The target was a putative lipoprotein from Bacillales.

Target sequence: MRFASICFLFLLLAGCSKELDYTEVELNSAGKDVQEFIHKVRKDNGYYLFMDGEDTYYLFLNGSIAESGETAIHFPDLQIEAQQDVLKLSVRESRVAGDSTEIGPKSAVLYRIQKDRSYDTLLLEVNGEETSFDGIGM

Starting minibinder: MEELEKFKEKFLEFIDENIEKLSDEELRILQHALQRIIFRLPMKEFPESFKRNPELKELKRFLLKFLIEIYMRFSEELKKRKKEKRKENQ

Structure prediction before any mutation:
């Protein structure tokens, strides 16, 4: 009886913790408000943020709008770091070389970001440089 | 709330009439400052008496939406200027 009670209590504690996490998601898996925001902004390349409640961000990275004479922009990497009261989003972007045999990352990427706690500052870096979002939604 | 909506409409009209007078650097500074407020405002702890007032909760949401509308105007103007520079360089 006491062993089972201890195990049950441990499971309750594990189920209550929040973790900072992110994952690439399909647009169809996001709520209606997120989908509507993204459909509105996807006409232009850029970096877009949707604030979905207090615990969740959606980060949309769009490089799919081809400009004259240029290939699409691809987003091979996202890193998320908590530095004291700063949540830092570090995006890598590049144009895909036409002679590569490897399939490059998608030119339009949606991330769902689950926050573990409140932060005072959200910082976006693209290729190591601080950048403002091209659009924000809620 | 009706008076706040009228104020918002007049303020946005003022921005629309004057945004072209701002330099690129002024727009970037204002955009950056707005971004910090927009991200911090949902997390701001208010005194407990304010939290129990449903009108204050609605005011916070109204203010957040208002700040986002301003942000988007600055962002769209900077985007427009970037497109114009590319056309001149062709």
């Amino acid at each position: 009886m006491r062993f089972a009670s201890i195990c049950f209590l441990f499971l309750l504690l594990a189920g209550c913790s929040k973790e900072l996490d992110y994952t690439e998601v399909e647009l169809n898996s996001a709520g209606k408000d997120v989908q509507e925001f993204i459909h509105k902004v996807r006409k232009d390349n850029g970096y877009y943020l949707f604030m979905d409640g207090e615990d969740t961000y959606y980060l949309f990275l769009n490089g799919s709008i081809a400009e004259s004479g240029e290939t699409a922009i691809h987003f091979p990497d996202l890193q998320i770091e908590a530095q004291q009261d700063v949540l830092k989003l570090s995006v890598r972007e590049s144009r895909v070389a036409g002679d590569s045999t490897e399939i490059g990352p998608k030119s339009a990427v949606l991330y769902r970001i689950q926050k573990d706690r409140s932060y005072d500052t959200l910082l976006l870096e693209v290729n190591g440089e601080e950048t403002s979002f091209d659009g924000i939604g809620m | 709330m009706e008076e706040l909506e009228k104020f918002k409409e007049k303020f946005l009209e003022f921005i629309d009439e004057n945004i072209e007078k701002l330099s690129d650097e002024e727009l970037r500074i204002l955009q950056h400052a707005l971004q910090r407020i927009i991200f911090r405002l949902p997390m701001k702890e208010f005194p407990e008496s304010f939290k129990r007032n449903p009108e204050l909760k609605e005011l916070k949401r109204f203010l957040l939406k208002f700040l986002i509308e301003i942000y988007m105007r600055f962002s769209e103007e900077l985007k427009k200027r970037k497109k114009e520079k590319r056309k001149e360089n062709q």

All structures and binding effects described here, however plausible, were computed rather than measured.

Bottom line on p.Phe39Tyr + p.Ile68Arg: far poorer predicted binding. In the starting binder, Phe39 on helix 2 lay against target Leu49, Met51, Leu122, Phe133 and Ile136, while Ile68 on helix 4 met target Ile136 and Met138. The mutant could not be placed reliably. A hydroxyl and a charge may both have suited this nonpolar surface poorly. The starting design remained the template.

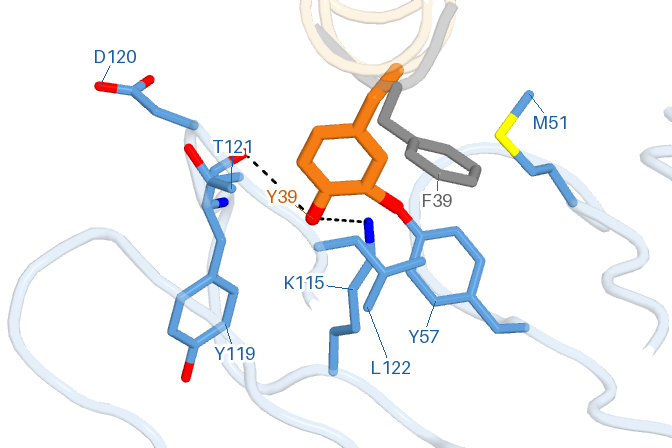
Binder swap p.Phe39Tyr, with the old side chain gray, the new one orange, and target residues including Met51, Tyr57 and Leu122 blue. Only one of the repeated predictions is pictured each time, with dashes for its possible hydrogen bonds; the text follows the consensus of the predictions, so the two can differ.

The grip of the p.Phe39Leu + p.Leu64Ile mutant was predicted to be tighter than the template's. Binder Leu39 retained only target Leu122 and Phe133, and Ile64 on helix 4 kept target Met138 but lost Met51. Binder Pro42 now reached target Met51, and binder Met43 shifted to target Tyr119. Both swaps preserved nonpolar character, though the contacts did not clearly explain the gain. This mutant became the template.

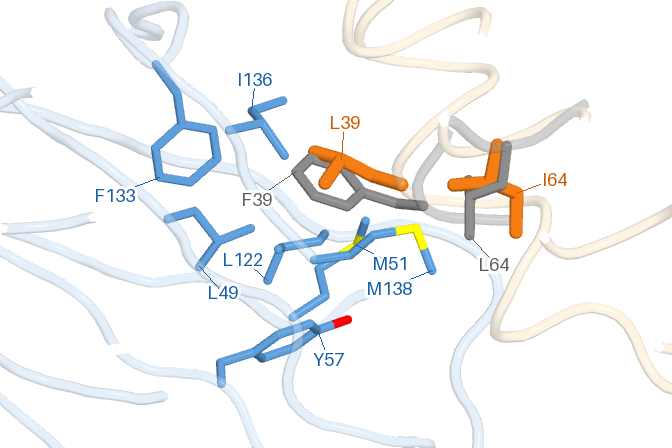
Binder swaps p.Phe39Leu + p.Leu64Ile near target Met51, Leu122, Phe133 and Met138.

Modeled next was p.Leu34Val + p.Lys44Ala, which appeared to impair binding severely. Neither binder position, 34 in helix 2 or 44 in the following loop, touched the target consistently before or after. However, binder Gln35 lost its hydrogen bond to the backbone of target Phe133, and both Gln35 and binder Leu39 stopped packing there. The damage was presumably indirect, perhaps through a shift of helix 2.

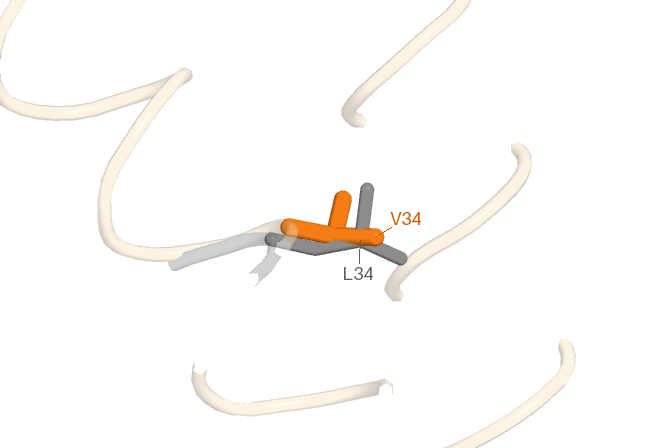
Binder swap p.Leu34Val, with the old binder overlaid on the new pose and no target residue near enough to draw.

With p.Arg40Gln + p.Tyr71Gly, the binder ranked about level with the template in predicted binding. On helix 2, Arg40 had formed a salt bridge and a backbone hydrogen bond with target Asp120, which Gln40 only grazed. On helix 4, Gly71 gave up the tyrosine's hydrogen bond to the target Phe133 backbone and its contact with target Gly135 and Ile136. These interactions seemed dispensable, and the template was kept.

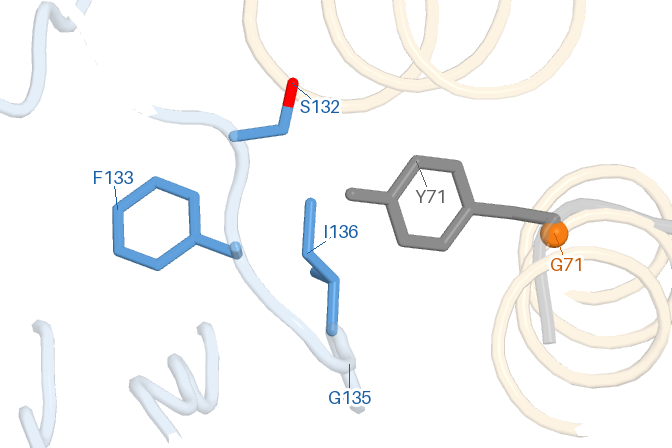
Binder swap p.Tyr71Gly beside target Ser132, Phe133, Gly135 and Ile136.

The bottom line on p.Met43Gln + p.Ser75Tyr was much poorer computed binding. Met43 on binder helix 2 had rested on target Tyr119 and Thr121; Gln43 kept the former and hydrogen-bonded to target Lys115. On helix 4, Tyr75 traded serine's bond to the target Asp134 backbone for one to target Tyr48. The new bonds may not have repaid the added polarity at 43 or bulk at 75.

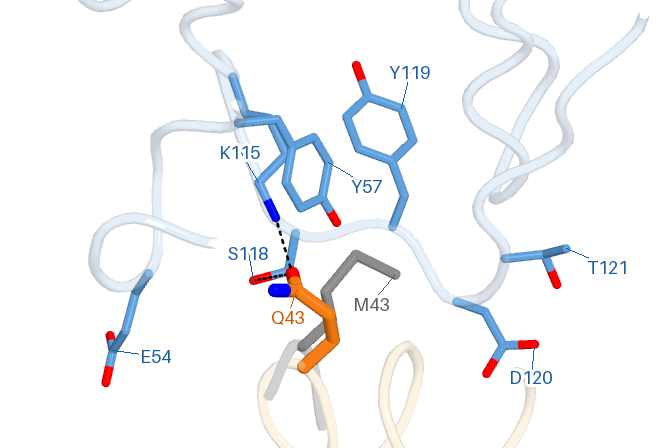
Binder swap p.Met43Gln among target Lys115, Tyr119 and Thr121.

The p.His32Gln + p.Gln35Trp mutant had a far looser modeled grip than the template. On binder helix 2, His32 had hydrogen-bonded to target Glu130, which Gln32 scarcely reached. Binder Trp35 spread over target Leu49, Leu122, Phe133 and Ile136, bonding to the backbone of Leu122 in place of Phe133. Binder Leu39 also lost target Phe133, suggesting that the large ring competed with its neighbor for the same patch.

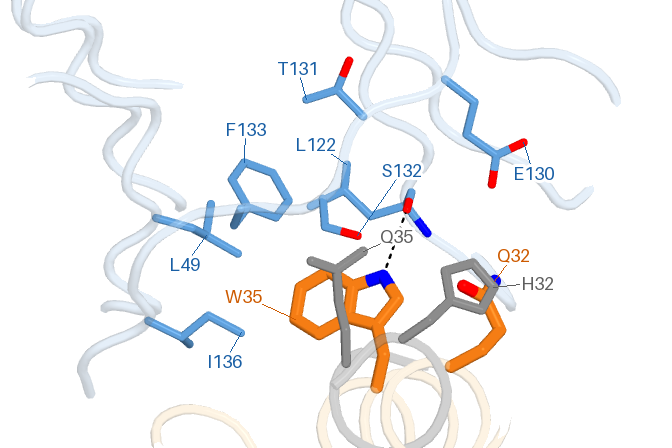
Binder swaps p.His32Gln + p.Gln35Trp near target Leu122, Glu130, Phe133 and Ile136.

When p.Leu39Phe + p.Pro42Ala was modeled, it appeared to enhance binding. The restored binder Phe39 covered target Leu49, Met51, Thr121, Leu122, Phe133 and Ile136. Binder Ala42 touched target Met51 as proline had, and binder Met43 gained target Tyr57, Leu87 and Leu122. Proline disrupts helical hydrogen bonding, so alanine may have let helix 2 seat Phe39 and Met43 better, although neither swap was tested alone. Both were carried into the new template.

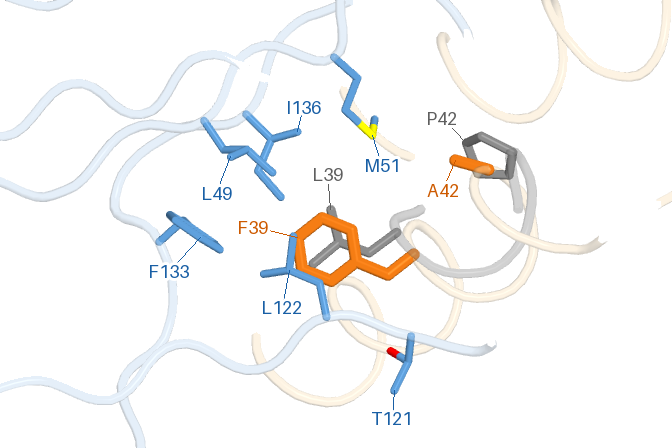
Binder swaps p.Leu39Phe + p.Pro42Ala with target Leu49, Met51, Leu122 and Phe133.

With p.Gln35Met + p.Ile68Leu, the binder was predicted to rank far below the template. Binder Met35 made nonpolar contacts but could not supply glutamine's hydrogen bond to the target Phe133 backbone, and binder Phe39 moved off target Leu49, Met51 and Phe133 toward Tyr119 and Asp120. Binder Leu68 kept the same partners as isoleucine, leaving position 35 the likelier cause.

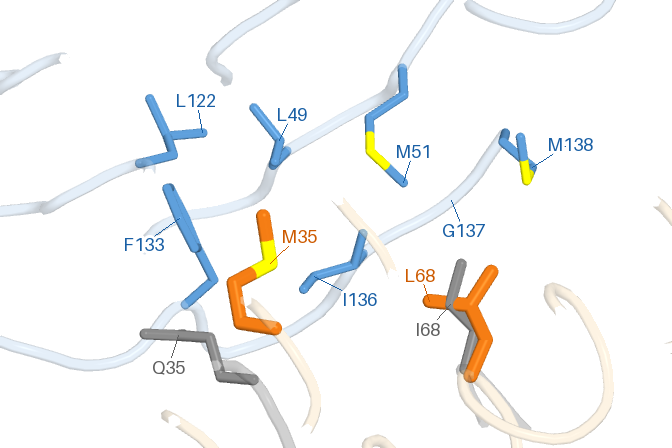
Binder swaps p.Gln35Met + p.Ile68Leu alongside target Leu122, Phe133, Ile136 and Met138.

Bottom line on p.Arg40Lys + p.Tyr71Met: predicted binding essentially unaffected. Binder Lys40 formed a salt bridge with target Asp120, which arginine had only brushed in this template. Binder Met71 lay on target Gly135 and Ile136 without tyrosine's bond to the target Phe133 backbone. Binder Gln31 picked up a bond to that backbone, possibly compensating. Neither swap was kept.

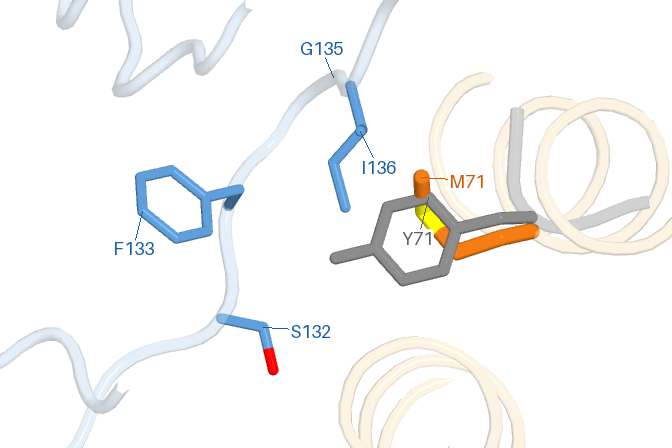
Binder swap p.Tyr71Met next to target Phe133, Gly135 and Ile136.

For p.Gln35Trp + p.Tyr71Ile, the computed grip was much looser than the template's. Binder Gln35 and Tyr71 had each hydrogen-bonded to the target Phe133 backbone. Trp35 merely leaned on target Phe133 and Ile136, and Ile71 made no lasting contact. Because mutants with glycine or methionine at 71 had been tolerated, the tryptophan was the stronger suspect.

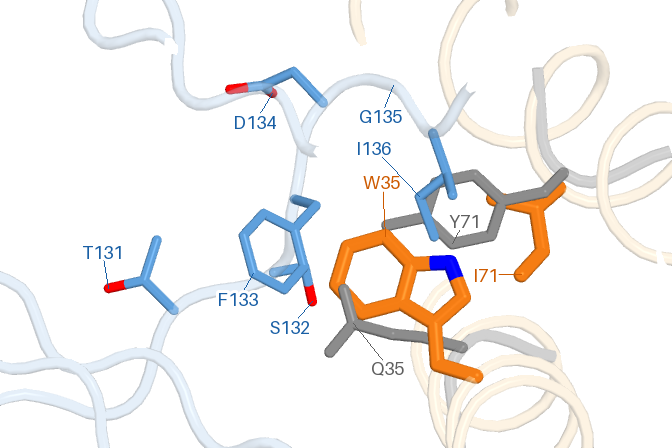
Binder swaps p.Gln35Trp + p.Tyr71Ile along the target stretch from Thr131 to Ile136.

The mutant modeled here was p.Phe39Ile + p.Lys65Phe, and it appeared to weaken binding greatly. Binder Ile39 kept the ring's partners except target Met51, while Phe65 on helix 4 touched target Met138 as lysine had. Binder Met43 lost target Leu87, and binder Ile68 lost target Met138. Leucine at 39 had featured in an improved mutant, so losing the ring was not a sufficient explanation. Isoleucine's branching near the backbone or the bulk at 65 may have interfered.

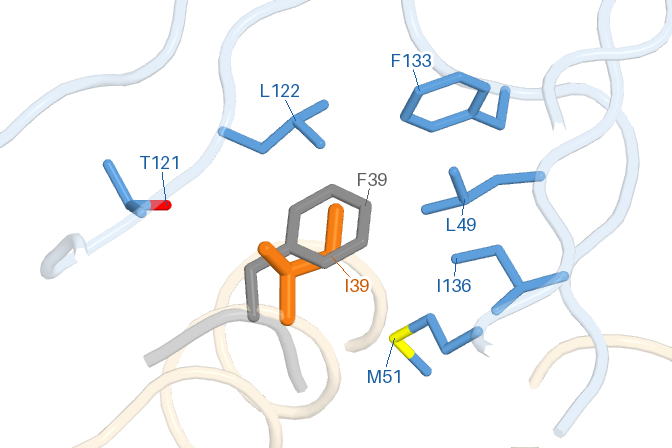
Binder swap p.Phe39Ile amid target Leu49, Met51, Leu122 and Phe133.

With p.Ile64Val + p.Lys83Phe, the binder stood alongside the template in expected affinity. The smaller binder Val64 still reached target Met138. Farther along helix 4, Phe83 forfeited lysine's salt bridge to target Asp44, suggesting that this charge pair contributed little. The template did not change.

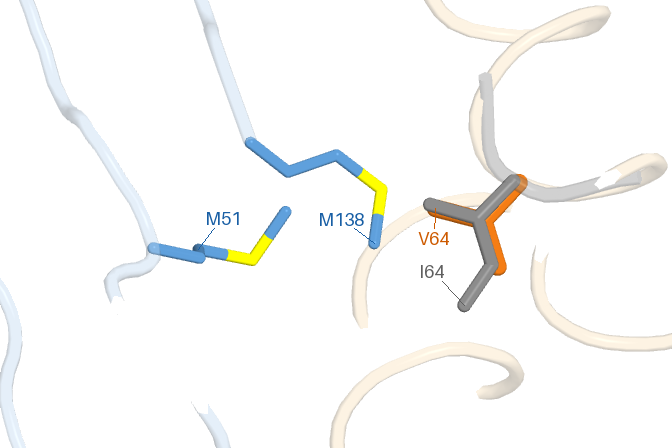
Binder swap p.Ile64Val beside target Met51 and Met138.

The net result of p.Gln31Glu + p.Lys83Asn was poorer predicted binding. On helix 2, Glu31 hydrogen-bonded to target Ser132, which glutamine had hardly touched, while binder Asn83 lost the bridge to target Asp44. Binder Gln35 also left target Ser132, and binder Ser75 lost its bond to target Asp134. Since losing the bridge had been tolerated before, the new negative charge at 31 may have unsettled the fit along this target loop.

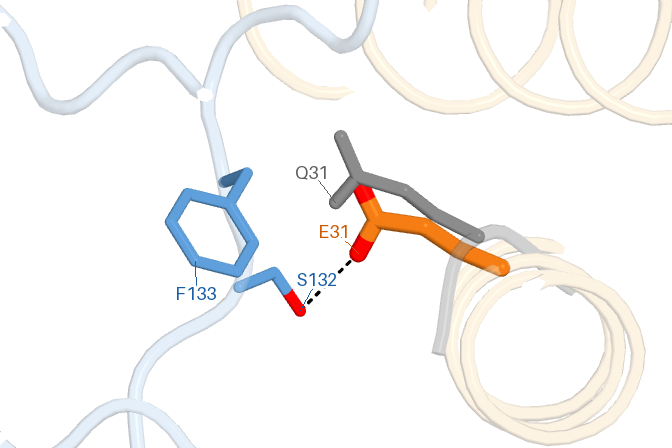
Binder swap p.Gln31Glu near target Ser132 and Phe133.

The p.Lys65Ile + p.Ser75Val mutant's predicted grip was neither appreciably tighter nor looser. Binder Ile65 stayed on target Met138, consistent with that contact needing hydrocarbon more than charge. Binder Val75 rested against target Asp134 without serine's backbone hydrogen bond, so that bond seemed optional. The swaps were not carried forward.

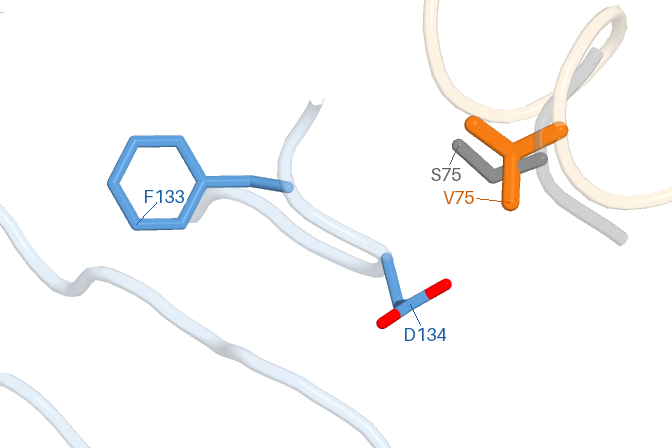
Binder swap p.Ser75Val with target Phe133 and Asp134.

Modeling of p.Arg36Ser + p.Lys83His suggested that binding was about unchanged. Position 36 on binder helix 2 only skimmed target Thr121 with either side chain. Binder His83 did not maintain the bridge to target Asp44, and binder His32 lost its bond to target Glu130, with no evident net cost. The template stayed.

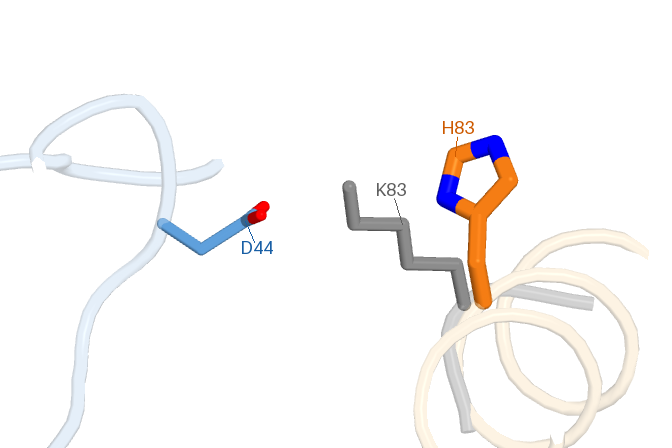
Binder swap p.Lys83His near target Asp44.

With p.Gln35Thr + p.Ile64Trp, the binder fell far below the template in computed binding. Binder Thr35, though polar, was apparently too short to bond to the target Phe133 backbone and only grazed target Leu122. Binder Trp64 kept target Met138 and added Met51. The result matched the other swaps at 35, although the bulk at 64 could also have contributed.

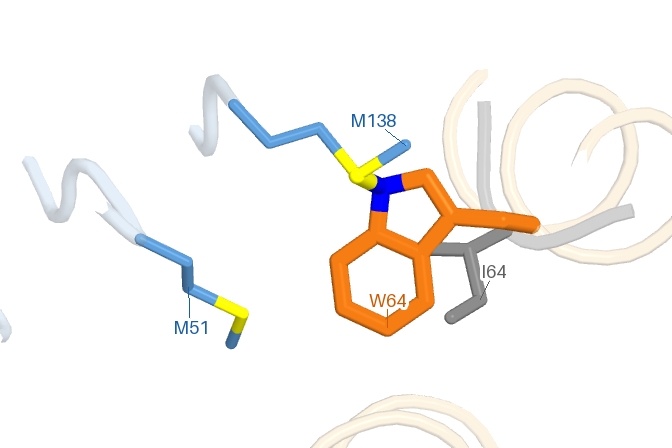
Binder swap p.Ile64Trp beside target Met51 and Met138.

The best design overall was the template produced by p.Leu39Phe + p.Pro42Ala. Because position 39 had returned to phenylalanine, it differed from the start only by p.Pro42Ala + p.Leu64Ile. Its predicted binding was far better than the starting design's, and its interface was modeled with confidence.

Final sequence: MEELEKFKEKFLEFIDENIEKLSDEELRILQHALQRIIFRLAMKEFPESFKRNPELKELKRFLIKFLIEIYMRFSEELKKRKKEKRKENQ

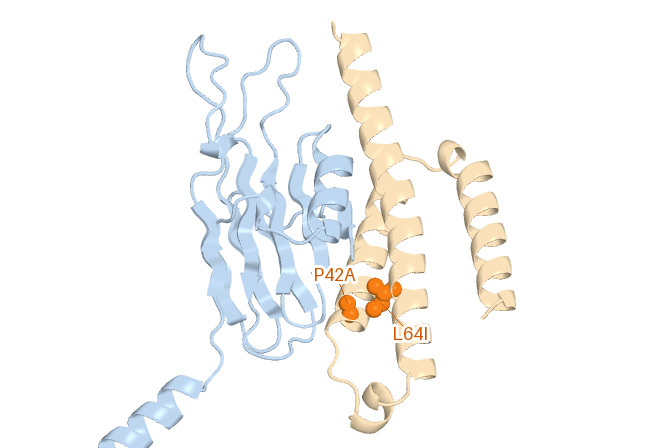
The whole final complex, with the target pale blue, the binder pale orange, and the changed binder side chains Ala42 and Ile64 as orange spheres.

The predictions favored a binder that covered the target's nonpolar surface while hydrogen-bonding to the adjacent loop backbone. On binder helix 2, that meant a large hydrophobic residue at 39, phenylalanine in the best design, over target Leu49, Met51, Leu122, Phe133 and Ile136. It also meant a small, helix-friendly Ala42 and a flexible, nonpolar Met43 reaching target Tyr57 and Leu87. The most consistent preference was for binder Gln35, whose amide reached the target Phe133 backbone. Every mutant that replaced it fared far worse, though each carried a second swap.

On binder helix 4, the predictions favored aliphatic side chains at 64 and 68 over the patch formed by target Ile136 and Met138. Binder positions 36, 40, 71 and 83 appeared permissive, and isoleucine at 65 with valine at 75 was tolerated. The salt bridges from 40 and 83 seemed to add little. As far as paired swaps could show, the changes to avoid were replacing Gln35, adding polarity at 39, 43 or 68, placing isoleucine at 39 or a negative charge at 31, putting large aromatics at 64, 65 or 75, and trimming Leu34 and Lys44 together, even though neither steadily touched the target.